Fitting a minibinder to the helices of a histidine kinase

How does a small protein grip a helical surface where greasy side chains lie among arginines and glutamates? It has to cover the nonpolar patches without stranding a charge away from water. That is the problem posed by our target, a histidine kinase from Croceicoccus, or possibly one domain of it.

The target sequence: MTEQTTDSAETAKLRHEMRNLEAQIEMLCRLLSEGAERLEQIVADDCAPERREEAMKTARRLRRATETSRSIGD

The starting minibinder, of 87 residues: MSAREAAKLVVDALRRAAELAKRSKTKAAVRVLRRLSRGLERLIEMLARGASLDELEDAIEALAEEFERIVEELEEEIEEEEEEEEA

Backbone model:
């Protein structure tokens, strides 16, 4: 009995978890970059009223991504 | 410092954290990015509700300091990991 199929299954599971972690990091990095650009625009325009709707959408996406990732990860 | 200067520090810390997280690819990096997302969400929400930069100057400065510390912690963790791998 020299079969080692459990090592192969564990390796595949670890690779899947790693890809999932990389996807979360890429998503969060993209979202943070969008938020940083939004903050720069708001500051440049001295909080112009026309930017409020887009700023609220950005804040909502940041909040939603944080809640979704936390719920899934733990 | 001014609100504009503090906001630039926030953006710089966010960009640095993103670079580090892509390099480390760890659960700790995900937790760091989530903490930064919550802080950024709160700041943008306050600005969206009509708070002026002058009213938020202290909050922006505090956030920049917090973000810089969080990034420093992540940098230290990555440096320790790289030394172990190199040896």
């Amino acid at each position: 009995m020299t079969e080692q199929t459990t090592d192969s299954a564990e390796t595949a599971k670890l690779r899947h978890e790693m890809r999932n972690l990389e996807a979360q990091i890429e998503m969060l990095c993209r979202l943070l970059s969008e938020g940083a650009e939004r903050l720069e625009q708001i500051v440049a325009d001295d909080c112009a009223p026309e930017r409020r709707e887009e700023a609220m959408k950005t804040a909502r996406r940041l909040r939603r991504a944080t809640e979704t990732s936390r719920s899934i990860g733990d | 410092m001014s609100a504009r200067e503090a906001a630039k520090l926030v953006v710089d810390a966010l960009r640095r954290a993103a670079e580090l997280a892509k390099r480390s690819k760890t659960k700790a990096a995900v937790r760091v990015l989530r903490r930064l997302s919550r802080g950024l969400e709160r700041l943008i929400e306050m600005l969206a509700r009509g708070a002026s930069l002058d009213e938020l100057e202290d909050a922006i400065e505090a956030l920049a300091e917090e973000f810089e510390r969080i990034v420093e912690e992540l940098e230290e963790e990555i440096e320790e990991e790289e030394e172990e791998e190199e040896a």

All structures and binding effects here are computed, not measured, and may be mistaken. Each candidate carries a few swaps in the binder and is compared with the incumbent, the best design so far.

Binder Lys25 forms a salt bridge with target Glu22, and binder Ala48 rests on target Ala55 and Met56. Does K25A/A48G favour or disfavour binding? It is predicted to do neither, so the incumbent stays. Both shortened residues only graze the target, while binder Glu41 and Glu45 pair with target Arg63. The lost bridge seems either dispensable or compensated.

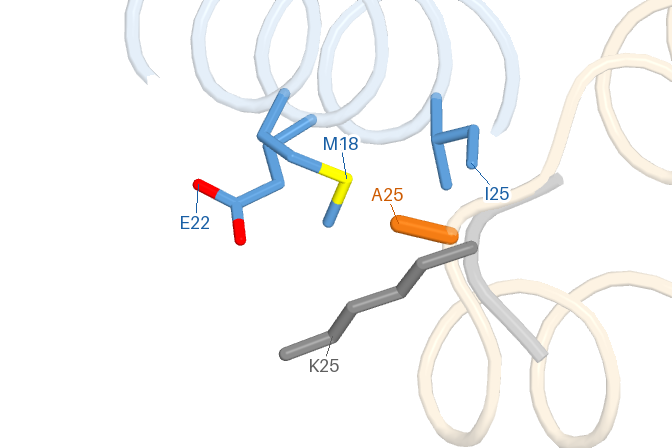
K25A beside target Met18, Glu22 and Ile25, with the old side chain gray, the new one orange and the target blue. In every panel, a dashed line is a polar contact in that particular model; some don't hold up in repeat predictions, and the text doesn't count them.

Binder Arg4 hydrogen-bonds to the backbone of target Val43, Ala7 touches target Leu39, and Leu40 meets target Gly35 and Leu62. Does R4V/A7P/L40V enhance binding? No, predicted binding falls sharply, and no reliable pose emerges. Proline may disrupt the first helix, though either valine could also cost contacts.

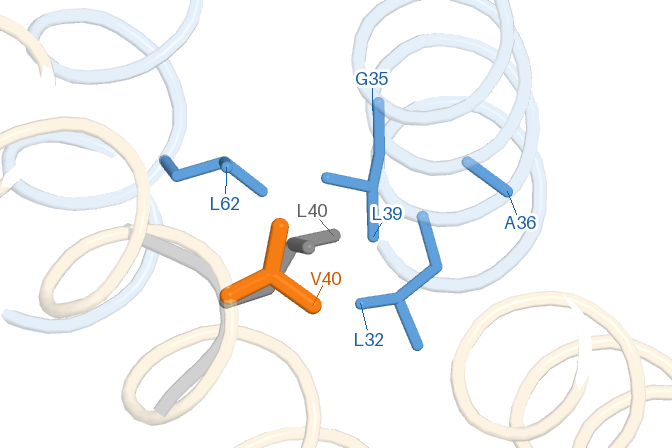
L40V laid onto the earlier pose, near target Leu32, Gly35 and Leu62.

Binder Lys27 touches target Leu21, Arg34 hydrogen-bonds to target Gln24 and Ser69, and Ala48 sits against target Ala55 and Met56. Tighter or looser after K27S/R34Y/A48V? Looser, by prediction. Tyrosine keeps both hydrogen-bond partners and valine adds target Arg52, but serine nearly loses its contact. Lost charge or added bulk may outweigh the new packing.

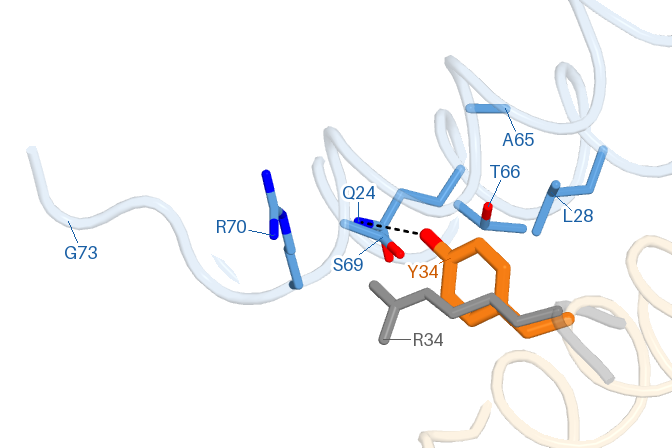
R34Y among target Gln24, Leu28, Thr66 and Ser69.

Binder Ala21 scarcely reaches target Ile25, while Leu53 lies on target Val43 and Cys47. Does A21Y/L53D help or hinder binding? The model says it hinders greatly, and cannot place the binder with confidence. Aspartate probably suits that nonpolar patch poorly, and tyrosine may lack room.

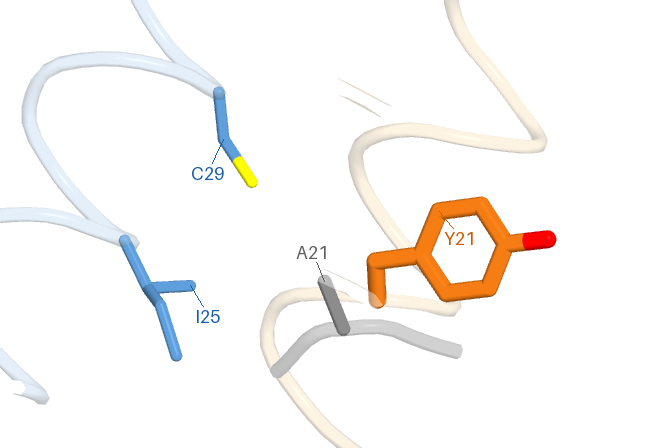
A21Y laid onto the earlier pose, beside target Ile25 and Cys29.

Binder Val11 contacts target Ala36 and Glu40, and Arg38 contacts target Thr66. Does V11I/R38E strengthen binding? Yes, predicted binding improves, and this becomes the incumbent. Isoleucine lies against target Leu39 and Glu40, and glutamate keeps the threonine contact. Fuller packing may help, as may removing a positive charge near target Arg63 and Arg70.

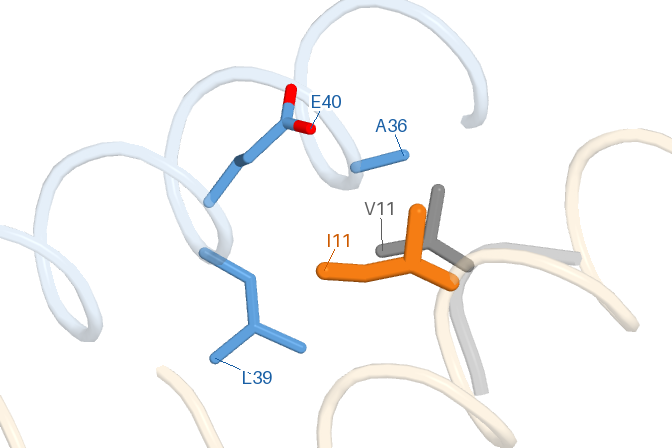
V11I with target Ala36, Leu39 and Glu40.

Binder Leu36 touches target Leu32, while Glu45 touches target Met56 and pairs with target Arg63. Tighter or looser after L36M/E45R? Neither, really, in the prediction, so the incumbent holds. Both packing contacts survive, although the new arginine sits near target Arg63, a like charge. That salt bridge appears to matter little.

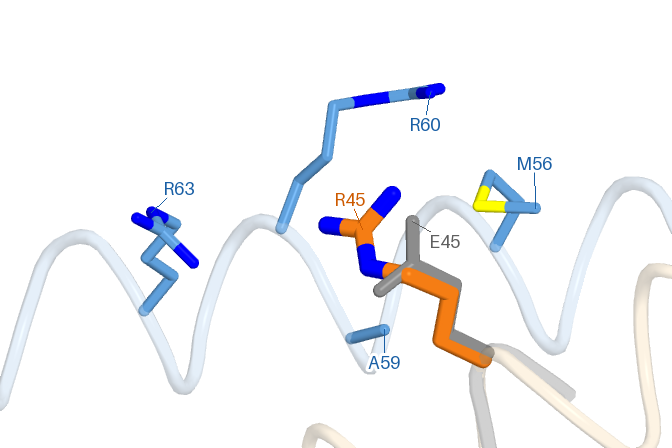
E45R near target Met56, Arg60 and Arg63.

Binder Ala3 has no lasting contact, Lys27 touches target Leu21, and Ile44 meets target Gly35 and Ala55. Does A3G/K27R/I44L favour or disfavour binding? It favours predicted binding, and all three swaps carry forward. The first two leave their contacts unchanged, while leucine settles on target Ala55 and Thr58. Its shape may fit better there, though its effect is not isolated.

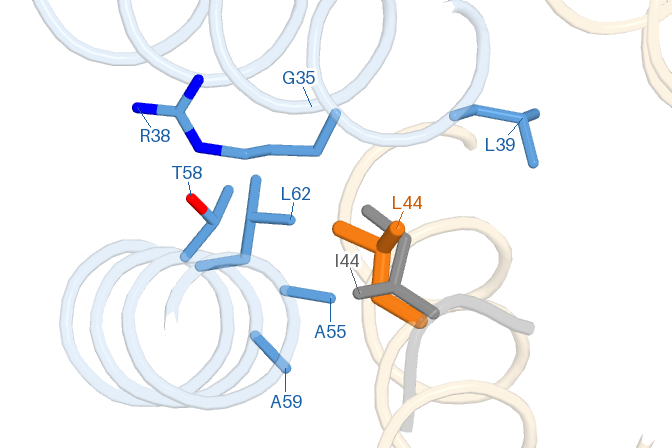
I44L among target Gly35, Ala55 and Thr58.

That leucine now covers target Ala55 and Thr58, and binder Arg34 hydrogen-bonds to target Ser69 close to the like charge of target Arg70. Does R34Q/L44I enhance binding? No, it is expected to reduce it. Glutamine keeps a bond to the serine, and isoleucine shifts to target Gly35, Ala55 and Ala59. Any relief from repulsion seems too small to repay what arginine or leucine provides.

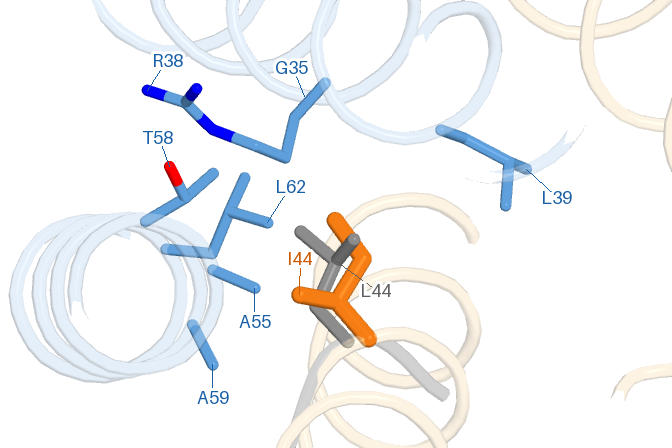
L44I among target Gly35, Ala55, Thr58 and Ala59.

Binder Glu41 lies across target Ala59, Leu62 and Arg63, and Glu45 leans on target Met56. Tighter or looser after E41L/E45R? Much looser, the model predicts. Leucine misses target Leu62, and arginine faces target Arg63. Since E45R is tolerated in an earlier candidate, suspicion falls on losing binder Glu41, or both acids together.

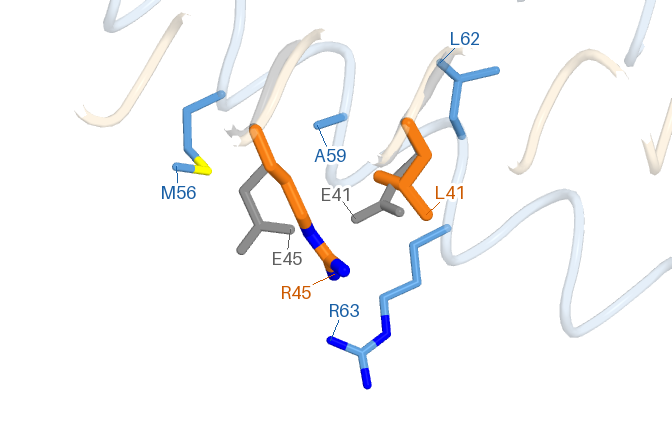
E41L/E45R against target Met56, Ala59, Leu62 and Arg63.

Binder Leu14 covers target Leu32 and Ala36, Arg27 touches target Leu21, and Leu33 meets target Ile25, Leu28 and Cys29. Does L14R/R27E/L33M help or hinder? It severely hinders predicted binding, leaving no trustworthy pose. Forcing arginine into a hydrophobic contact is a likely cause, though the other swaps may contribute.

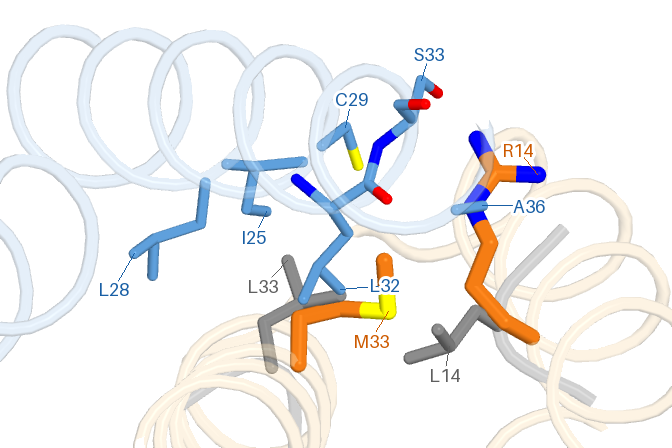
L14R/L33M laid onto the earlier pose, by target Ile25, Leu28, Leu32 and Ala36.

Binder Glu41 still spans target Ala59, Leu62 and Arg63, with Leu44 on target Ala55 and Thr58. Does E41N/L44I improve binding? No, computed binding drops steeply. Asparagine loses the arginine contact, isoleucine loses the threonine, and the binder's first helix sheds contacts with target Ala36 and Leu39. This second setback suggests that binder position 41 needs glutamate's reach and charge, although neither candidate changes it alone.

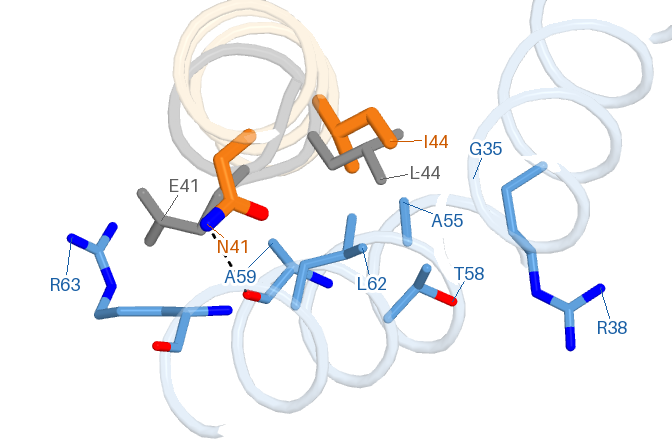
E41N/L44I near target Ala55, Thr58, Leu62 and Arg63.

Binder Ala29 just brushes target Ile25, and Ala48 rests on target Ala55 and Met56. Tighter or looser after A29G/A48G? Tighter, by prediction, making this the incumbent. Neither glycine makes much contact, but binder Arg34 gains a salt bridge with target Asp74. The helix may settle differently, yet the local contacts do not explain the gain, and A48G brings none alongside K25A.

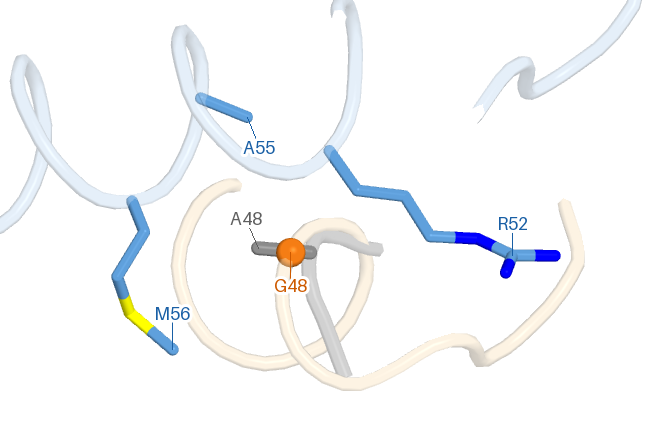
A48G beside target Arg52, Ala55 and Met56.

Binder Leu36 touches target Leu32, and Gly48 skims target Arg52, Ala55 and Met56. Does L36Y/G48I favour or disfavour binding? It strongly disfavours modelled binding. Tyrosine keeps the leucine contact and isoleucine presses on the alanine and methionine, but binder Glu41 loses its salt bridge to target Arg63, and binder Arg34 its hydrogen bond to target Ser69. The extra bulk may displace the helix.

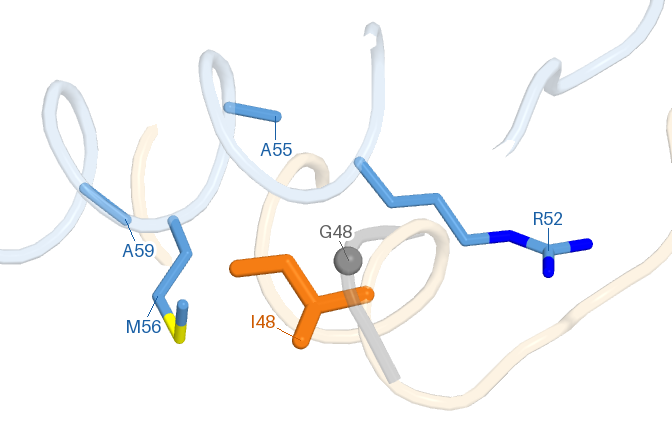
G48I beside target Arg52, Ala55, Met56 and Ala59.

Binder Ile11 and Leu43 both touch target Leu39, and the isoleucine also meets target Glu40. Does I11M/L43T enhance binding? No, predicted binding weakens. Threonine keeps its contact, but methionine moves to target Ala36. Binder Ala7 and Val10 leave target Leu39, and binder Arg15 loses its bridge to target Glu40, suggesting a less well seated first helix.

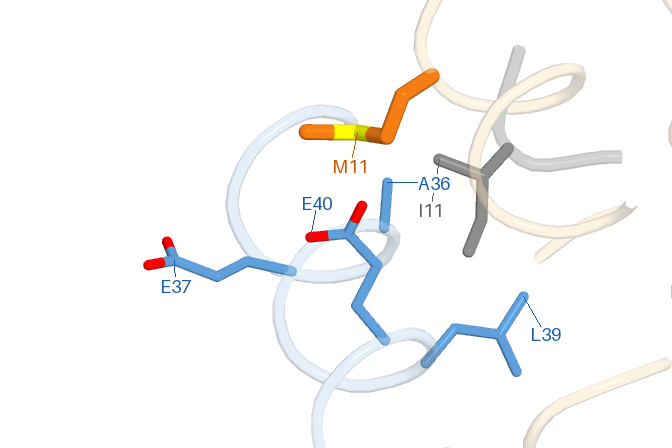
I11M with target Ala36, Leu39 and Glu40.

Binder Lys22 lies on target Ile25 and Cys29, Lys25 grazes target Leu21 and Ile25, and Arg34 engages target Ser69, Arg70 and Asp74. Tighter or looser after K22R/K25A/R34Q? Looser, in the model. The new arginine pairs with target Glu26 and alanine stays marginal, but glutamine gives up target Arg70 and Asp74. Binder Glu41 also loses its bridge. Every candidate replacing binder Arg34 has fared worse, which hints that it matters.

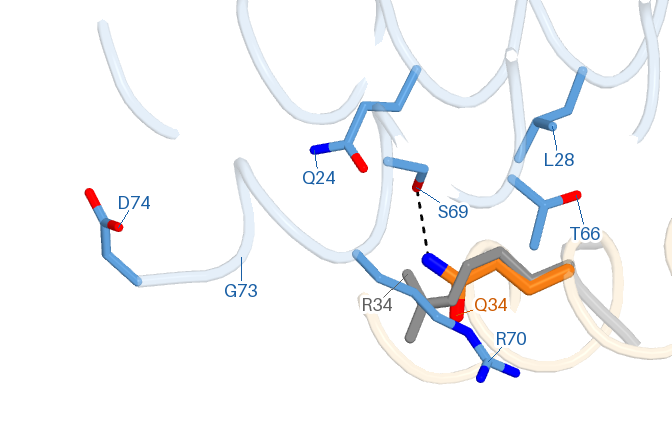
R34Q near target Ser69, Arg70 and Asp74.

Binder Ile11 nestles against target Leu39 and Glu40, while Gly48 hardly meets target Arg52, Ala55 and Met56. Does I11E/G48Q help or hinder? Predicted binding suffers badly, with no dependable pose. The new glutamate probably trades packing for repulsion from target Glu40, and glutamine may crowd its site.

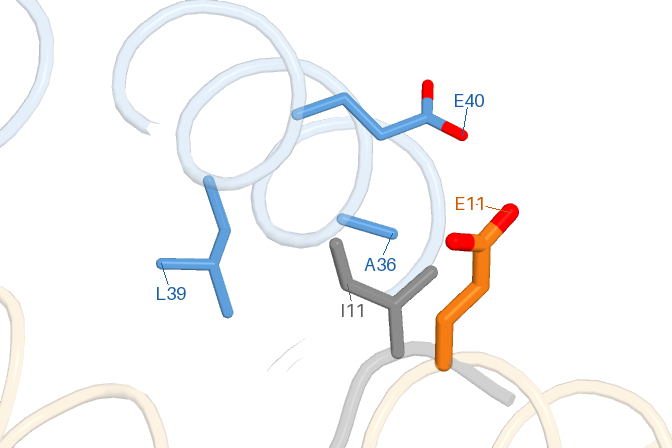
I11E laid onto the earlier pose, near target Ala36, Leu39 and Glu40.

Binder Val30 contacts target Leu21, Gln24 and Ile25, Glu38 touches target Thr66 and pairs with target Arg70, and Glu45 meets target Met56. Does V30L/E38L/E45Y enhance binding? No, predicted binding is about the same, and the incumbent stays. All three keep their packing partners, so the lost bridge to the arginine seems inessential or offset.

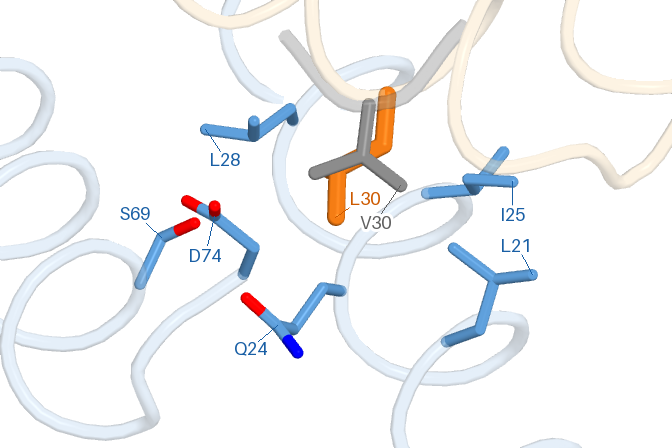
V30L with target Leu21, Gln24 and Ile25.

The best design overall carries A3G/V11I/K27R/A29G/R38E/I44L/A48G and is predicted to bind far better than the start, with a confidently modelled interface.

Its sequence: MSGREAAKLVIDALRRAAELAKRSKTRAGVRVLRRLSEGLERLLEMLGRGASLDELEDAIEALAEEFERIVEELEEEIEEEEEEEEA

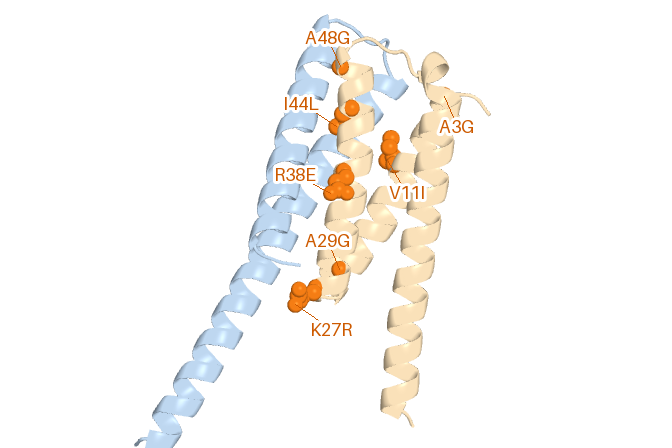
The final complex, with the target pale blue, the binder pale orange and side chains that differ from the start as orange spheres.

So what does this target want? The predictions favour an aliphatic binder face: Ile11, Leu14, Leu33, Leu40, Leu43 and Leu53 along the target stretch from Ile25 to Val43, and leucine at binder position 44 against target Ala55 and Thr58. Around it, they favour binder Glu41 opposite target Arg63, binder Arg34 reaching target Ser69 and Asp74, and binder Arg15 paired with target Glu40. Binder position 48 does best as glycine or alanine, while 25, 30, 38 and 45 appear more forgiving.

Because the swaps come in groups, these preferences are inferences. The predictions argue against charges at binder positions 11, 14 and 53, proline in the first helix, bulk at 48, and giving up the binder's Arg34 or Glu41.